# Reading the interface between a minibinder and thioredoxin

The target is a thioredoxin from Magnetococcaceae, a member of a family of small redox proteins. The site spans the end of a helix, the loop after it and neighbouring strands, where hydrophobic side chains lie among charged ones.

Target sequence: MGYIEDITELQFENRVLDVGQPVLVKFWAEWCGNSRRMIPVLEEVAQQIHPAVQVVRMNIDHSPNLPGRFGVRGVPVFMLFDQGRIRDLRTGVMDEGEFTQWVEALIG

Starting minibinder, 68 residues: MSEAERRARAAAEEILRKGKEKGLSPEEILVVFKEFFPKEAERTGDKEYAEALKRIFLELLNDYKEEQ

A model of the two together, with the target as the first chain:
Amino acid sequence: MGYIEDITELQFENRVLDVGQPVLVKFWAEWCGNSRRMIPVLEEVAQQIHPAVQVVRMNIDHSPNLPGRFGVRGVPVFMLFDQGRIRDLRTGVMDEGEFTQWVEALIG
Amino acid sequence: MSEAERRARAAAEEILRKGKEKGLSPEEILVVFKEFFPKEAERTGDKEYAEALKRIFLELLNDYKEEQ
């Protein structure tokens, strides 16, 4: 788990928006089986895209405001931020191949 | 610019325009889009259009956020 940072809502601006390289954010919840299924997939993808893309995750149960700000109602949700702008988003599970292909197409 | 891209830009602009008319924040417009997009992608079955729609919408949304 060395390539994925857990962040709090208070860290979001500094760790996601005010960062000079792309940041992939996973919104997740412990109670969600699909979020847990993505743990090993995200770990593998994060290692593959390091250091070009930073990967962070945010627990929606510990974030009172941000999920609503980004329309996150179900999890997992993945958002790619670049220079503080939302470049793309995907909801739900992806296998490793789909996920890698998605991120590589965006950072290309 | 492809015809799919032209259609996508028109659709994305309409979503932004309607949201602004209702006084919605960029965040509220994103919520509207997230509900709309899967239905629109399925309705058309046009992958090029759907991909362009999401890309252009996010460009416009980001621009609107920066104007705030």

Nothing here is measured: every structure and every outcome comes from a computational prediction.

At the start, the binder's helix 2 faces target Arg69, Phe70, Gly71 and Arg73, while helix 3 follows the target strand from Arg85 to Leu89. Each variant adds a mutation to the working design, the best so far, and is compared with it.

## The salt bridges and the face of helix 3

What happens to affinity when E27D is introduced into the binder?

Prediction: Affinity falls sharply. Binder Glu27, on helix 2, rests against target Arg69 and forms a salt bridge with it. Aspartate keeps the charge but is one carbon shorter, and the variant cannot be placed reliably on the target. Reach may matter in this design.

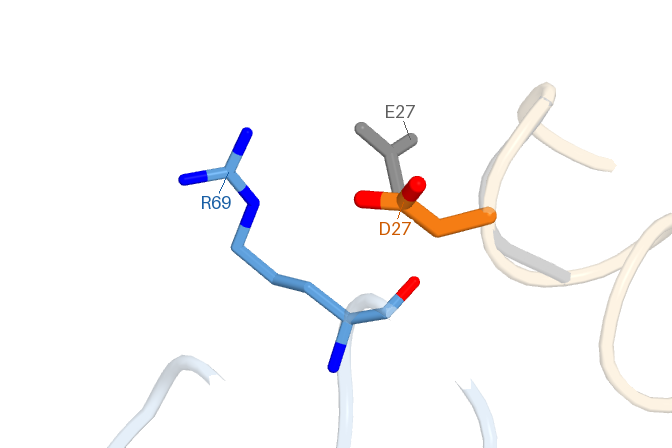
E27D beside target Arg69, overlaid on the earlier pose, with the old side chain gray, the new one orange and the target's residues blue. Only one of the repeated predictions is pictured each time, with dashes for its possible hydrogen bonds; the text goes by what most predictions agree on, which may be fewer bonds.

What would you expect from E66K?

Prediction: Expect weaker binding. Binder Glu66, on helix 3, pairs with target Arg85. With lysine there, no dependable complex emerges, plausibly because attraction has turned into repulsion.

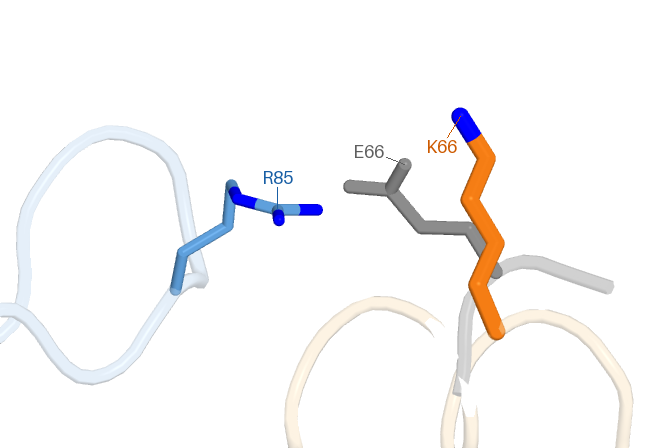
E66K beside target Arg85.

Is L58V a gain, a loss or neutral for binding?

Prediction: A large loss. Binder Leu58, on helix 3, lies against target Ile86 and Asp88. Valine leaves the binder's placement uncertain; it is shorter and branches next to the backbone, so it may fit the strand poorly.

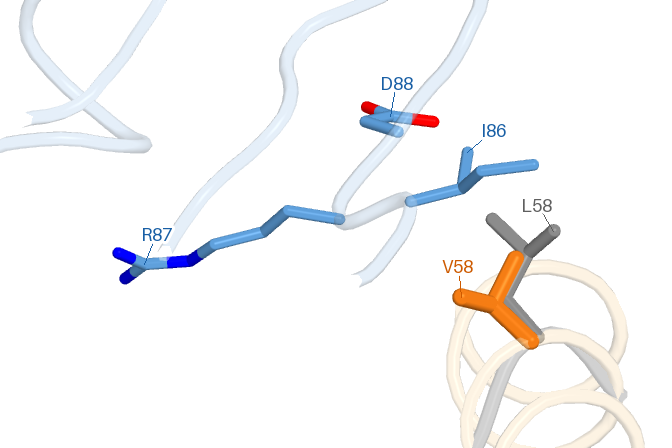
L58V overlaid on the earlier pose, with target Ile86, Arg87 and Asp88.

What happens to binding when the binder carries E59T?

Prediction: Binding probably deteriorates greatly. Binder Glu59 only grazes target Arg85, so direct contacts do not explain why the variant lacks a convincing pose. Threonine's low helix propensity could unsettle helix 3, or the lost charge could matter.

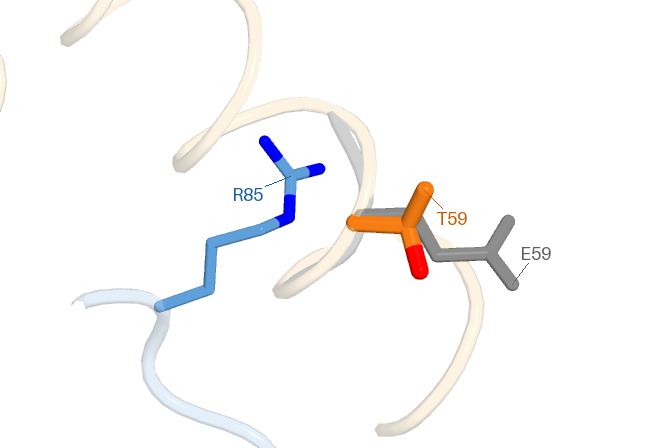
E59T overlaid on the earlier pose, with target Arg85.

Should we worry about L58I, or welcome it?

Prediction: Worry, as binding is expected to worsen greatly. Isoleucine matches leucine in size and greasiness, yet the fit against target Ile86 and Asp88 gives way to an unreliable pose. Together with valine, this suggests that binder position 58 is sensitive to shape.

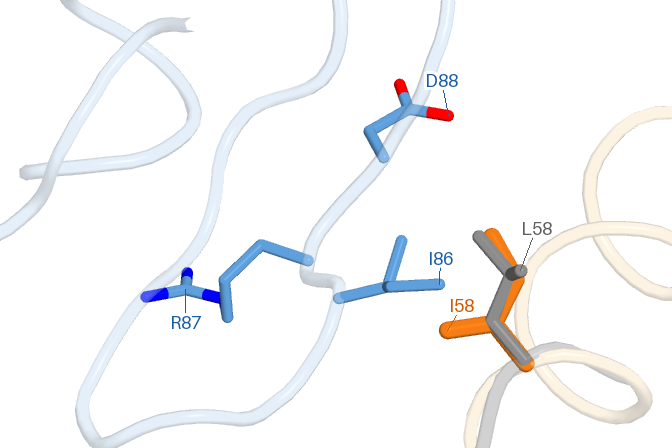
L58I with target Ile86, Arg87 and Asp88.

## Helix 2 and the surface around target Gly71

What happens to affinity when K34M is introduced?

Prediction: Affinity rises. Binder Lys34, on helix 2, touches target Gly71; methionine keeps that contact and also reaches target Leu89. A flexible, uncharged chain probably suits this hydrophobic patch better. Elsewhere, binder Lys54 and Leu58 settle against Leu89 too, and binder Glu51 gains a salt bridge to target Arg90. K34M joins the working design.

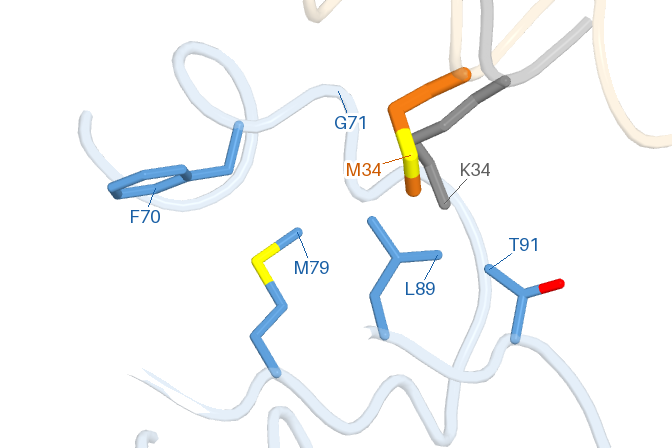
K34M with target Phe70, Gly71, Met79, Leu89 and Thr91.

What would you expect from L30H?

Prediction: Expect roughly unchanged binding. Binder Leu30, on helix 2, leans on target Phe70. Histidine does the same and adds a hydrogen bond to that residue's backbone, while binder Glu27 gains a salt bridge to target Arg69. The cost of taking a polar ring out of water may cancel these additions. Leu30 stays.

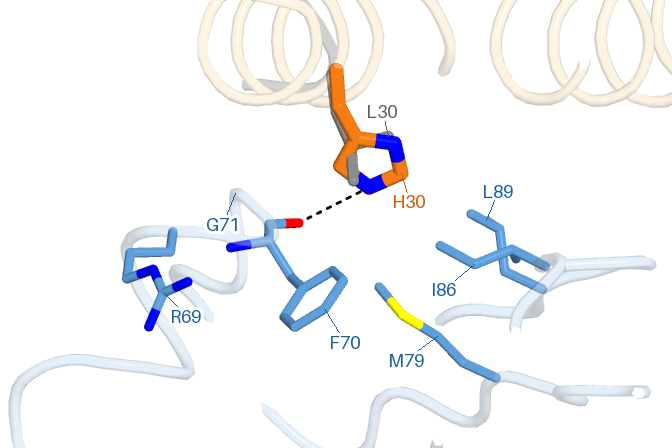
L30H with target Arg69, Phe70, Gly71, Met79, Ile86 and Leu89.

How would you label E35P: gain, loss or neutral?

Prediction: A large loss. Binder Glu35 forms a salt bridge with target Arg73, and the proline variant finds no trustworthy placement. Proline removes both the charge and a backbone hydrogen bond donor, so distortion of helix 2 may contribute.

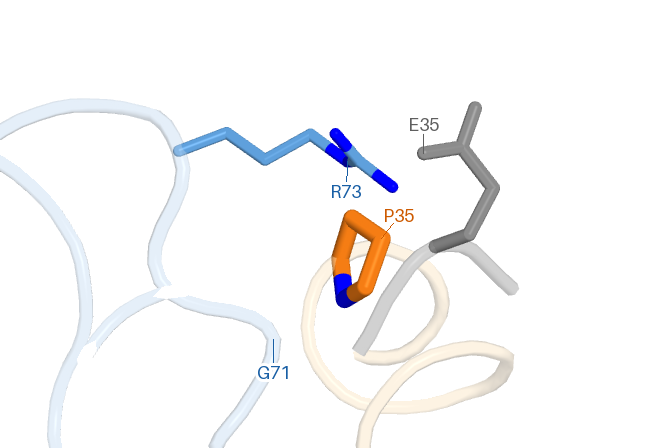
E35P overlaid on the earlier pose, with target Gly71 and Arg73.

What happens to binding when the binder carries M34L?

Prediction: Binding probably deteriorates. Leucine still meets target Gly71 and Leu89, but the salt bridge from binder Glu51 to target Arg90 disappears. Hydrophobicity alone seems insufficient; methionine's unbranched chain may let the rest of the binder sit better.

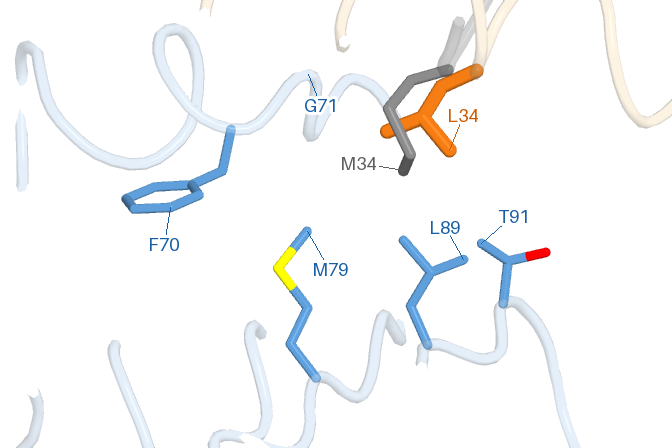
M34L with target Phe70, Gly71, Met79, Leu89 and Thr91.

Is E27F grounds for concern or for hope?

Prediction: Concern, since modelled binding worsens. In the working design, binder Glu27 only brushes target Arg69. Phenylalanine instead reaches target Phe12 and Leu66, and the binder shifts. Its Leu30 trades target Phe70 for Met79 and Ile86, its Val31 meets target Leu66, and its Met34 leaves target Gly71 and Leu89. The new contacts apparently fail to repay those lost.

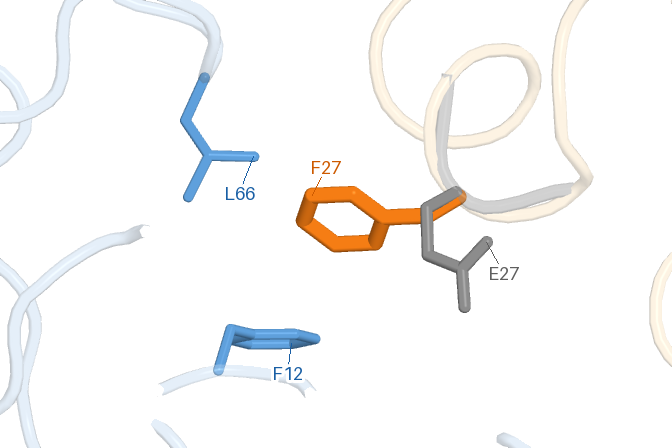
E27F with target Phe12 and Leu66, the old binder overlaid on the new pose.

What happens to affinity with E27D, now that the binder has Met34?

Prediction: Affinity holds steady. Where glutamate makes only glancing contact, aspartate lies against target Arg69 and forms a salt bridge. The same mutation fares very badly in the starting design, so short reach cannot be a general obstacle: the effect appears to depend on the surrounding interface. Glu27 stays.

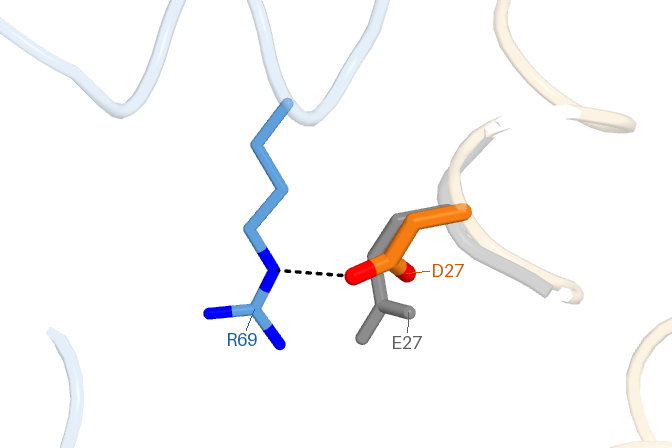
E27D beside target Arg69.

## Both helices, from target Phe70 to the Arg85 strand

What would you expect from L58Y?

Prediction: Expect much weaker binding. Binder Leu58 now contacts target Ile86, Asp88 and Leu89, whereas tyrosine yields no credible docking. Its large ring and polar hydroxyl probably fit badly in a space that also disfavors valine and isoleucine.

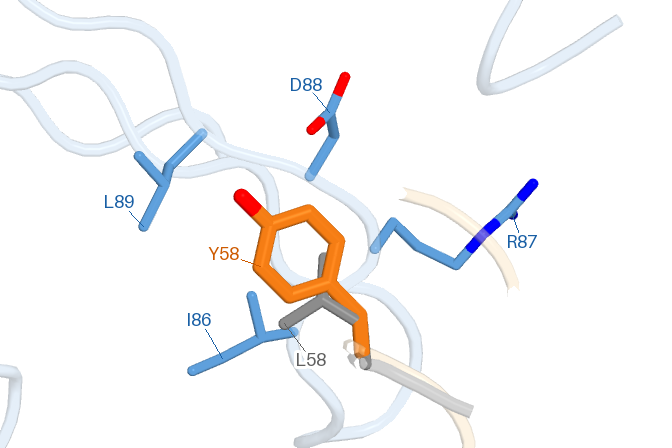
L58Y with target Ile86, Arg87, Asp88 and Leu89.

Does N62I count as a gain, a loss or neutral?

Prediction: A large loss. Binder Asn62, on helix 3, rests against target Arg85 and hydrogen bonds to the backbone of target Ile86. Isoleucine's side chain cannot make that bond, and the pose becomes uncertain. This stretch of backbone seems to need a polar partner.

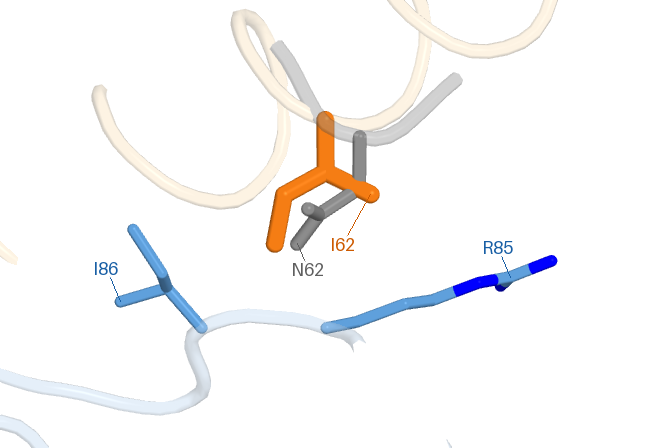
N62I with target Arg85 and Ile86.

What happens to binding when the binder carries V31A?

Prediction: Binding probably improves. Binder Val31, on helix 2, presses on target Gly71, while alanine only skims Arg69, Phe70 and Gly71. Yet binder Glu27 gains a salt bridge to target Arg69 and contact with Phe70, and binder Lys65 hydrogen bonds to the backbone of target Gly84. Less bulk against the loop may let both helices seat better. V31A joins K34M in the working design.

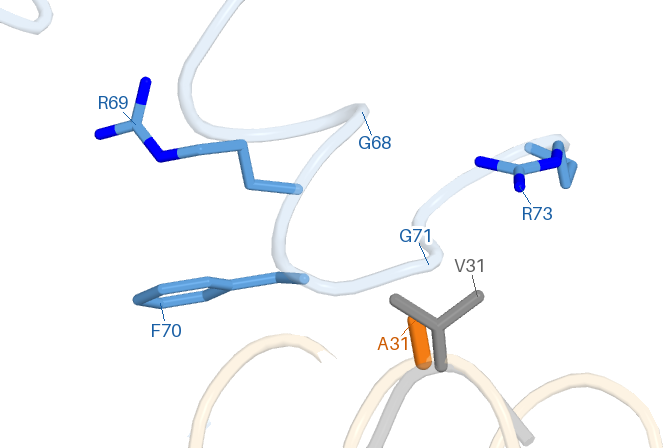
V31A with target Gly68, Arg69, Phe70, Gly71 and Arg73.

Should K54L make us wary or hopeful?

Prediction: Wary, because computed binding worsens greatly. Binder Lys54, on helix 3, forms a salt bridge with target Asp88, touches target Leu89 and hydrogen bonds to its backbone. Leucine would relieve a close approach to the like charge of target Arg90, but it gives no reliable complex. The polar bonds probably outweigh that repulsion.

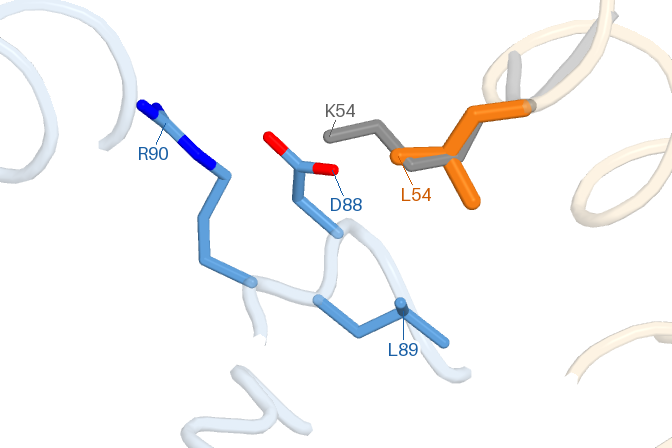
K54L overlaid on the earlier pose, with target Asp88, Leu89 and Arg90.

What happens to affinity when N62F is introduced?

Prediction: Affinity falls sharply. Phenylalanine keeps the contact with target Arg85 but gives up the hydrogen bond to target Ile86, and binder Asp63 and Glu66 lose their salt bridges to Arg85. As with isoleucine, hydrophobic bulk seems a poor substitute for asparagine's amide.

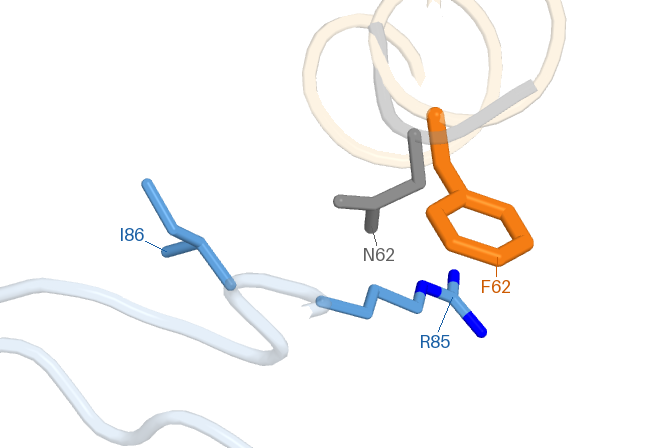
N62F with target Arg85 and Ile86.

What would you expect from F37Y?

Prediction: Expect about the same binding. Neither ring makes lasting contact with the target from this helix 2 position, which may explain why the hydroxyl is tolerated. Binder Met34 picks up contact with target Val77 without clear benefit, and Phe37 stays.

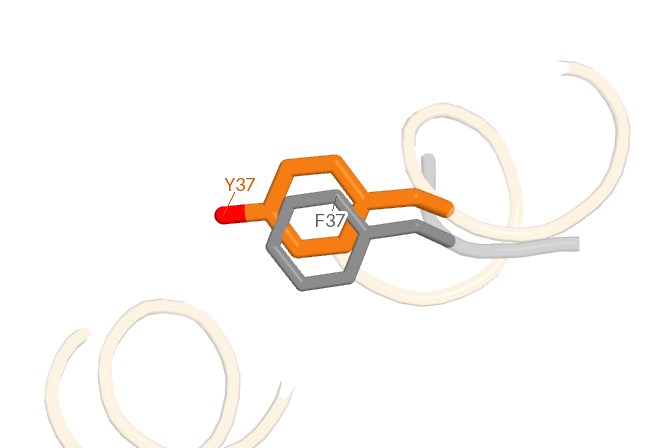
F37Y, with no target residue near enough to be drawn.

Is L30D a gain, a loss or neutral?

Prediction: A large loss. Binder Leu30 covers target Phe70, and with aspartate the binder has no well-defined placement. Since histidine is tolerated, the likely trouble is a short, charged group on a hydrophobic surface, more than polarity itself.

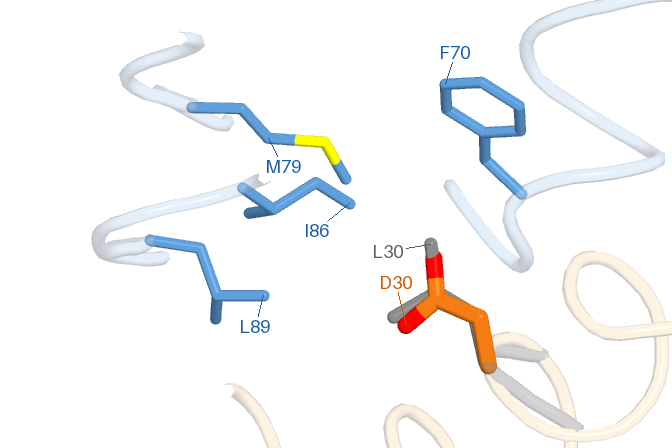
L30D overlaid on the earlier pose, with target Phe70, Met79, Ile86 and Leu89.

## The whole interface

The best design carries K34M/V31A. It is predicted to be far better than the start, and its interface is modelled with confidence.

Final sequence: MSEAERRARAAAEEILRKGKEKGLSPEEILAVFMEFFPKEAERTGDKEYAEALKRIFLELLNDYKEEQ

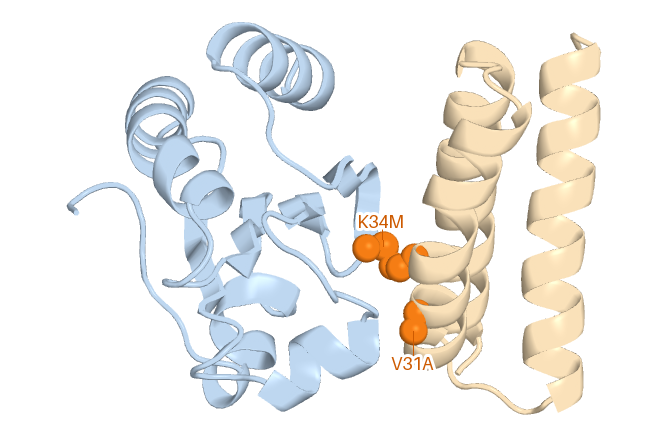
The final complex, with the target pale blue, the binder pale orange and the side chains changed by K34M/V31A as orange spheres.

What does this target want from a binder? On helix 2, the predictions favor methionine at 34, against target Gly71, Met79 and Leu89, and a small alanine at 31. Position 30 suits leucine or histidine over target Phe70, and position 27 an acidic residue near target Arg69, with glutamate the safer choice.

On helix 3, they favor Lys54 for target Asp88 and the Leu89 backbone, leucine's particular shape at 58, and Asn62 for the target's Ile86 backbone. Binder Asp63 and Glu66 pair with target Arg85, while binder Lys65 reaches the backbone of target Gly84.

They disfavor hydrophobic replacements at binder positions 54 and 62, valine, isoleucine or tyrosine at 58, threonine at 59 and a charge reversal at 66. On helix 2, the residues they steer away from are phenylalanine at 27, aspartate at 30, leucine in place of Met34 and proline at 35.